The target is a HEPN domain-containing protein from Betaproteobacteria, possibly a single domain of it, and the starting design is a nanobody (VHH). Every structure and binding outcome here is computed, not measured.

Target sequence: MKSALDLARRYLELADRDIVAFSKMKDDPDFHATTTCFHAQQGIEKCLKAVLVLHGIAFRKTHDLDELVDLLIARQIPHPFESTTLSVMNPYAVLLRYEDIEFAGVTPAEADKIVALVRRWAGEVVK

Starting design: QVQLVESGGGLVQAEGSLRLSCLVSGDLFSTSKLGWYRQAPGKQREFVARIWPDGDTFYADSVRGRFTISKDNSKKTLYLQMGSLQPEDTAVYYCRLKSYLGYWGQGTQVTVSS

Here is the predicted structure of the unmutated complex.
Amino acid sequence: MKSALDLARRYLELADRDIVAFSKMKDDPDFHATTTCFHAQQGIEKCLKAVLVLHGIAFRKTHDLDELVDLLIARQIPHPFESTTLSVMNPYAVLLRYEDIEFAGVTPAEADKIVALVRRWAGEVVK
Amino acid sequence: QVQLVESGGGLVQAEGSLRLSCLVSGDLFSTSKLGWYRQAPGKQREFVARIWPDGDTFYADSVRGRFTISKDNSKKTLYLQMGSLQPEDTAVYYCRLKSYLGYWGQGTQVTVSS
């Protein structure tokens, strides 16, 4: 393994692939909002993992953003969002395939604000 | 379909103990992540403890060593044993069940007097 910083930078690199995809899709009506927001969720997830790895915090294989944020809270790592701010993005990781429960989704514009907040924070932490 | 009902809260003196319970309806109990969160007046809701389906546990640093999360699959009940309570532990405590969707209880008040 390379350094924790090297691994954290790798996670940010992967996050940026999803964030670029999201950015190209968010204003294009030919994409369903669910598909667009999937990439937003993936970008956020990888940003969280980048910061956790930088701090040497192990995490289980998961797409659950709340679980990742709980680790930040439990280890008192500064972050600019509330414990449930990211919860609205969780369904996009898995819902399309299986669950028939409706959920109050976010618009791509709302997702964009969350992505920007999380990416900026992760970039400031993982230099 | 899933309902969570917390109980066991109350007023206790500092250094005291309380045991919270959370009864869960439905079939998701044994296969879901379960946890306790708390929210003090004027503060954000914060993570307290989690237990995974395999029994693995994780605690916030602020409660590690003082609180113990456990569960009983046959009774579909989640527990939080709280020891060495301090005024800073005063909050509404919520249980949560997380599968694909997250479900919250209504909360139970814990008040720790000095």
């Amino acid at each position: 393994m390379k350094s924790a910083l090297d691994l954290a930078r790798r996670y940010l690199e992967l996050a940026d692939r999803d964030i670029v995809a999201f950015s190209k899709m968010k204003d294009d009506p030919d994409f369903h909002a669910t598909t667009t927001c999937f990439h937003a969720q993936q970008g956020i997830e990888k940003c969280l993992k980048a910061v956790l790895v930088l701090h040497g915090i192990a995490f289980r294989k998961t797409h659950d953003l709340d679980e990742l944020v709980d680790l930040l809270i439990a280890r008192q790592i500064p972050h600019p969002f509330e414990s449930t701010t990211l919860s609205v993005m969780n369904p996009y990781a898995v819902l399309l395939r299986y669950e028939d429960i409706e959920f109050a989704g976010v618009t791509p514009a709302e997702a964009d604000k969350i992505v920007a907040l999380v990416r900026r924070w992760a970039g400031e932490v993982v230099k | 379909q899933v309902q969570l009902v917390e109980s066991g809260g109350g007023l206790v003196q500092a250094e005291g103990s309380l045991r919270l319970s959370c009864l869960v309806s439905g079939d998701l109990f044994s296969t879901s992540k379960l946890g306790w969160y708390r929210q003090a007046p004027g503060k954000q809701r914060e993570f307290v403890a989690r237990i995974w389906p395999d029994g693995d546990t994780f605690y916030a640093d602020s409660v590690r060593g003082r609180f113990t999360i456990s569960k009983d699959n046959s009774k579909k009940t989640l527990y939080l044993q709280m020891g060495s309570l301090q005024p800073e532990d005063t909050a509404v405590y919520y249980c949560r069940l997380k599968s694909y969707l997250g479900y919250w209880g209504q909360g139970t008040q814990v008040t720790v007097s000095s």

Residues are numbered sequentially along each chain, not by an antibody scheme. The binder sits against an acidic patch, forming salt bridges from Lys33 to the target's Asp64 and Glu67, Arg50 to Asp70, Arg96 to Asp66, and Lys98 to Asp64 and Asp66. In CDR2, Asp54 and Asp56 pair with the target's Arg60, while Trp52 lies against Arg60 and Glu67. In CDR3, Tyr100 rests on the target's Val94 and Tyr98, and Leu101 on Ile101. The framework also takes part, with Tyr37 and Phe47 meeting the target's Asp70.

Each mutant is built on and compared with the working design, the best one so far.

## R96K

According to the prediction, R96K makes the binder better at holding the target. In CDR3, Lys96 forms the same salt bridge to the target's helical Asp66 that arginine did. The smaller charged group may fit more easily, but the contacts do not explain the gain. R96K enters the working design.

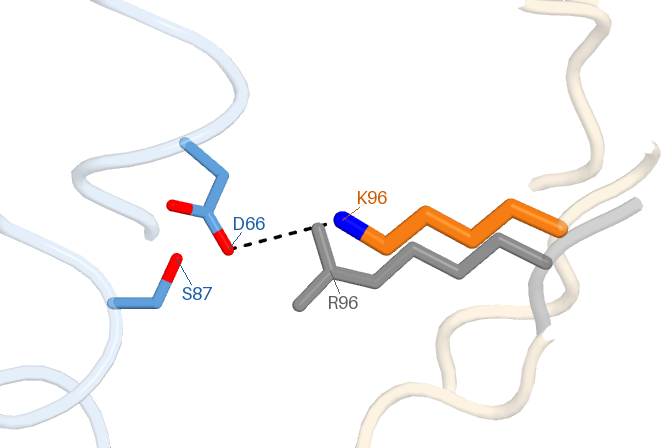
R96K with the target's Asp66 and Ser87, showing the old side chain in gray, the new one in orange and target residues in blue. Throughout, dashed lines are the polar contacts of just the one model drawn; a bond that most other predictions lack is treated as absent in the text.

## K98S and Y100V

For K98S with Y100V, the model expects binding to rise. Ser98 gives up lysine's salt bridge and only grazes the target's Asp64, while Phe58 loses a contact with the target's Arg75. Where Tyr100 rested on Val94, Val100 nestles among the target's Pro91, Val94 and Ile101. A compact hydrophobic side chain plausibly suits this patch, though neither CDR3 mutation is tested alone. Both are kept.

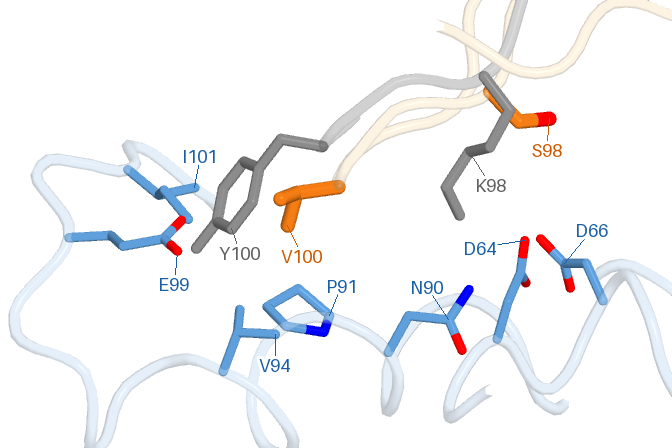
K98S and Y100V with target residues including Asp64, Asp66, Pro91, Val94 and Ile101.

## K33R and L101M

If K33R and L101M are applied, binding is predicted to go down. In CDR1, Arg33 keeps the salt bridges to the target's Asp64 and Glu67 and also presses against Asp64. In CDR3, Met101 skims the target's Pro91 and Phe103 as leucine did, but misses Glu102. These small differences do not account for the decline, and both mutations are dropped.

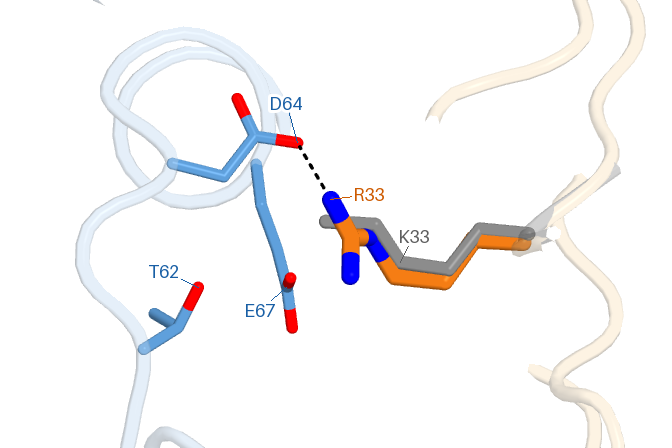
K33R with the target's Thr62, Asp64 and Glu67.

## F58M and L101V

F58M with L101V is a probable impairment in the model. In CDR2, Phe58 lay on the target's Leu71 and Ala74, whereas Met58 lies on Asp70 and Leu71. The binder's Ala60 also leaves Ala74, and Val101 loses leucine's faint touch on Glu102. Either mutation could be responsible, and neither is kept.

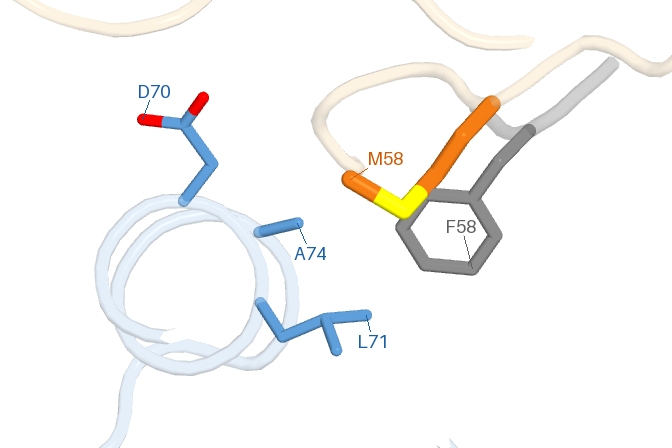
F58M with the target's Asp70, Leu71 and Ala74.

## W52K

The sequence containing W52K is predicted to bind much more loosely. Trp52 lay against the target's Arg60 and Glu67, and with lysine the model cannot place the binder reliably. The broad ring probably supports these long side chains, while lysine brings a like charge near Arg60. Trp52 stays.

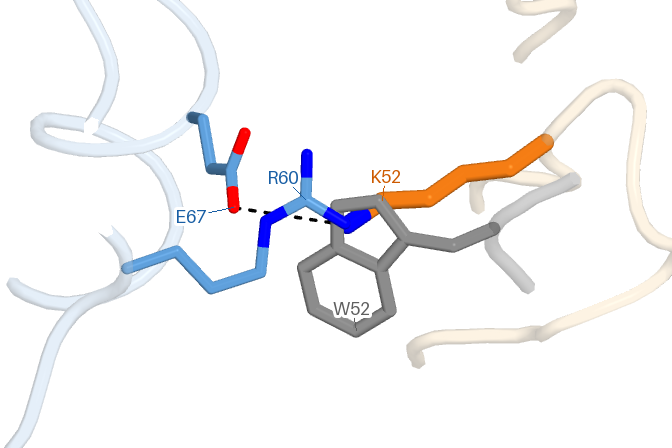
W52K with the target's Arg60 and Glu67.

## W52I and F58G

W52I with F58G may render the binder far less potent, by prediction. The pair removes the CDR2 rings that met the target's Arg60, Glu67, Leu71 and Ala74, and no dependable pose emerges. Isoleucine may be too small to replace tryptophan, but the glycine confounds that reading. Both are discarded.

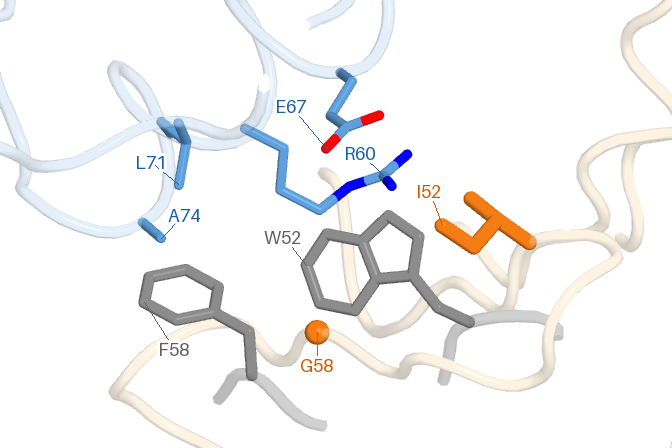
W52I and F58G with the target's Arg60, Glu67, Leu71 and Ala74.

## K33N and W52D

According to the prediction, K33N with W52D makes the binder far worse at holding the target. The pose becomes uncertain. Asparagine lacks the charge that paired with the target's Asp64 and Glu67, and aspartate replaces a ring with an acid near Glu67. Either could be costly, so the working design stands.

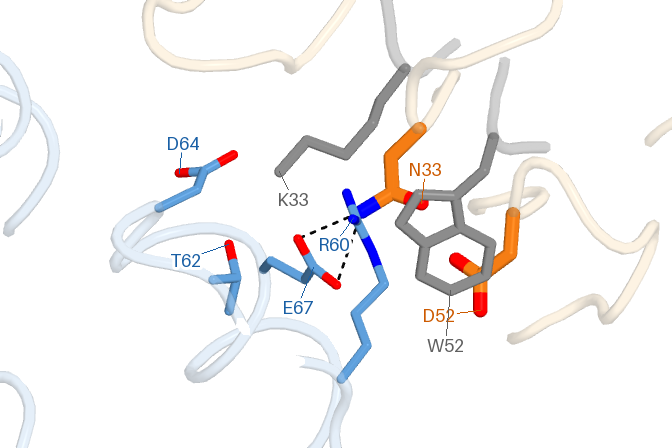
K33N and W52D with the target's Arg60, Thr62, Asp64 and Glu67.

## F58E

For F58E, the model expects binding to rise. Glu58 leaves the target's Leu71 and Ala74 and only brushes Arg60. Elsewhere, the binder's Gln44 gains contact with Ile73 and Leu101 settles onto Pro91. Phe47 leaves Ala74, and Arg50 loses its packing against Glu67 and Asp70 but keeps its salt bridge. The gain may come from this resettling or from loose attraction to Arg60. F58E joins the working design.

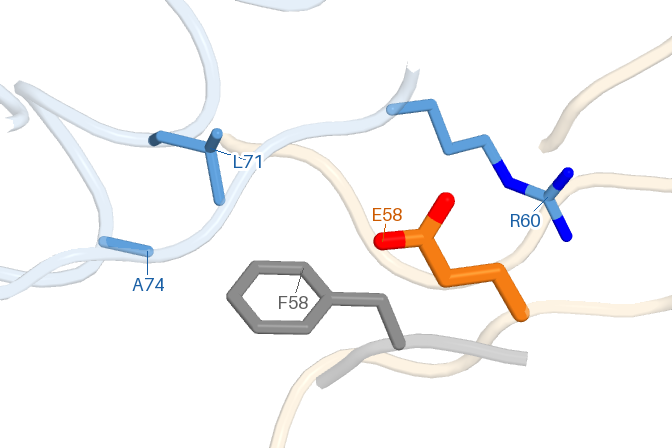
F58E with the target's Arg60, Leu71 and Ala74.

## D56W

If D56W is applied, predicted binding stays about flat. The CDR2 salt bridge to the target's Arg60 gives way to a ring lying against the same residue. Arginine can partner either acids or aromatics, so one interaction may offset the other. Asp56 is retained.

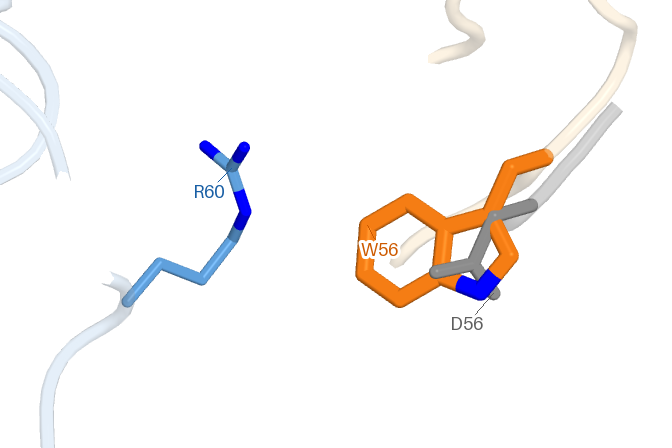
D56W with the target's Arg60.

## R50V

R50V is a probable large impairment in the model. Arg50 reached from CDR2 to the target's helical Asp70, but Val50 makes no lasting contact. Valine has neither the length nor the charge for that salt bridge, which suggests the bridge is a main anchor. Arg50 stays.

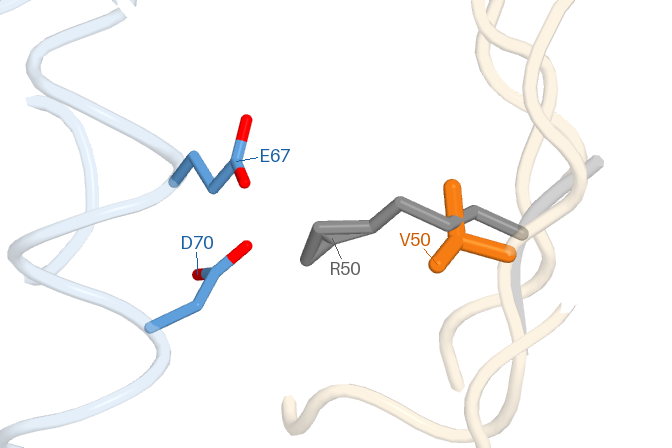
R50V with the target's Glu67 and Asp70.

## K33L

The sequence containing K33L is predicted to bind much more loosely. Leucine cannot form lysine's salt bridges to the target's Asp64 and Glu67, and the model finds no trustworthy pose. This lone mutation suggests that the site needs a positive charge. Lys33 stays.

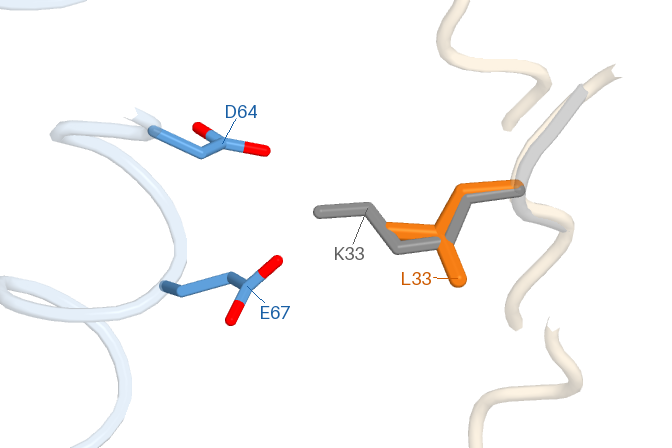
K33L laid onto the earlier design's pose, with the target's Asp64 and Glu67.

## T57V

T57V should leave the binder about equally potent, by prediction. Neither side chain at this CDR2 position touches the target consistently, and the two are similar in shape. The mutation is not carried forward.

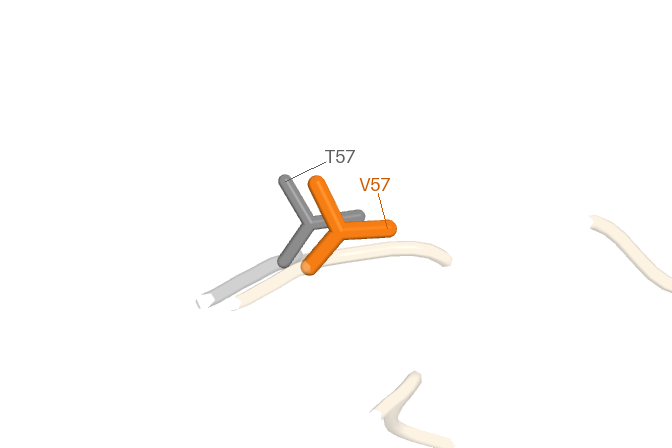
T57V, with no target residue close enough to be drawn.

## R50G and D56E

According to the prediction, R50G with D56E makes the binder far worse at holding the target. No reliable pose remains. Glycine removes the bridge to the target's Asp70, while glutamate preserves the charge that paired with Arg60. Given R50V, losing arginine is the likelier cause. Neither is kept.

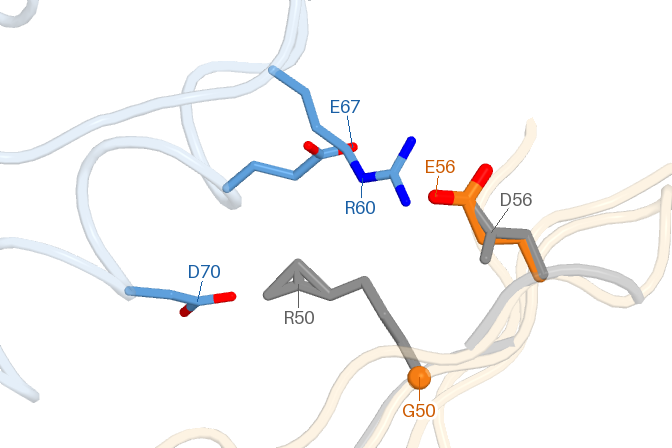
R50G and D56E laid onto the earlier design's pose, with the target's Arg60, Glu67 and Asp70.

## R50I and V100A

For R50I with V100A, the model expects binding to fall sharply. The binder's placement is again uncertain. Isoleucine cannot pair with the target's Asp70, and alanine offers less surface to Pro91, Val94 and Ile101. Losing Arg50 could suffice, so this says little about Ala100. Both are dropped.

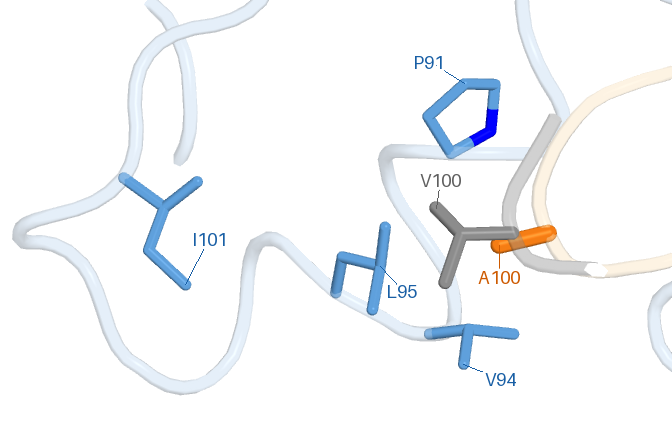
V100A with the target's Pro91, Val94, Leu95 and Ile101.

## E58D and K96I

If E58D and K96I are applied, predicted binding goes down steeply. Neither new residue holds a target contact. Position 58 loses only a light touch on Arg60, whereas position 96 loses its salt bridge to Asp66. That bridge is the likelier explanation, though it is not isolated. The working design is unchanged.

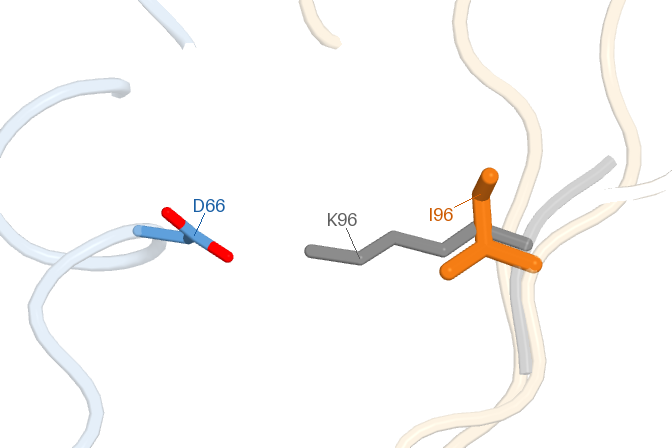
K96I with the target's Asp66.

## E58F and V100D

E58F with V100D is a probable impairment in the model. The pose shifts as Phe58 returns to the target's Leu71 and Ala74. The binder's Gln44 trades Ile73 for Glu82, Phe47 regains Ala74, Arg50 regains Glu67, and Leu101 leaves Phe103. Asp100 keeps Val94 and hydrogen-bonds to the target's Tyr98, but loses Pro91 and Ile101. A charge may suit that hydrophobic patch poorly, yet undoing F58E could itself explain the decline. Neither is kept.

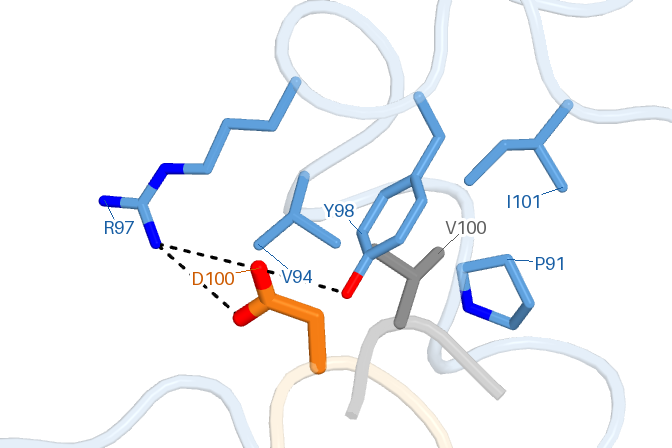
V100D with the target's Pro91, Val94, Arg97, Tyr98 and Ile101.

## What the target wants

The best design carries F58E, R96K, K98S and Y100V. It is predicted to bind far better than the start, with a confidently modelled interface.

Final design: QVQLVESGGGLVQAEGSLRLSCLVSGDLFSTSKLGWYRQAPGKQREFVARIWPDGDTEYADSVRGRFTISKDNSKKTLYLQMGSLQPEDTAVYYCKLSSVLGYWGQGTQVTVSS

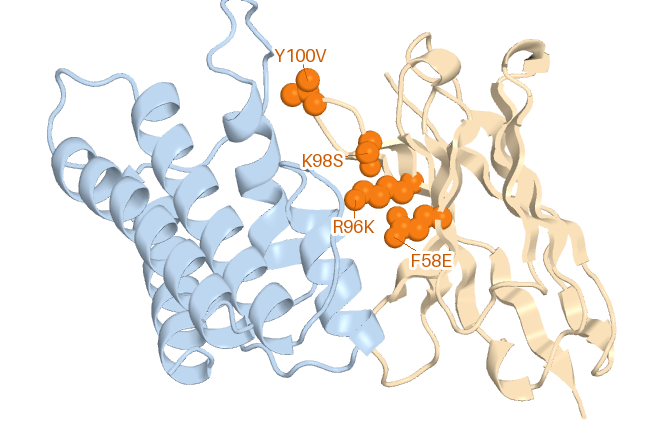
The final complex, with the target in pale blue, the binder in pale orange and side chains that differ from the start as orange spheres.

The predictions favor long, positive side chains facing the target's acids: Lys33 for Asp64 and Glu67, Arg50 for Asp70, and Lys96 for Asp66. Binder Tyr37 and Phe47 also meet Asp70, though neither is varied. The target's Arg60 is best served by Trp52, with either aspartate or tryptophan at binder position 56.

At the target's Pro91, Val94 and Ile101, the favored design places a compact Val100, with Leu101 alongside on Pro91 and Phe103. That support comes from paired mutations, as does the evidence that position 98 can do without its charge. Glutamate is preferred to phenylalanine at 58, despite making little direct contact.

The changes to avoid are removing the positive charge at 33, 50 or, less certainly, 96, and replacing the ring at 52. Every mutant that does so is predicted to bind far worse.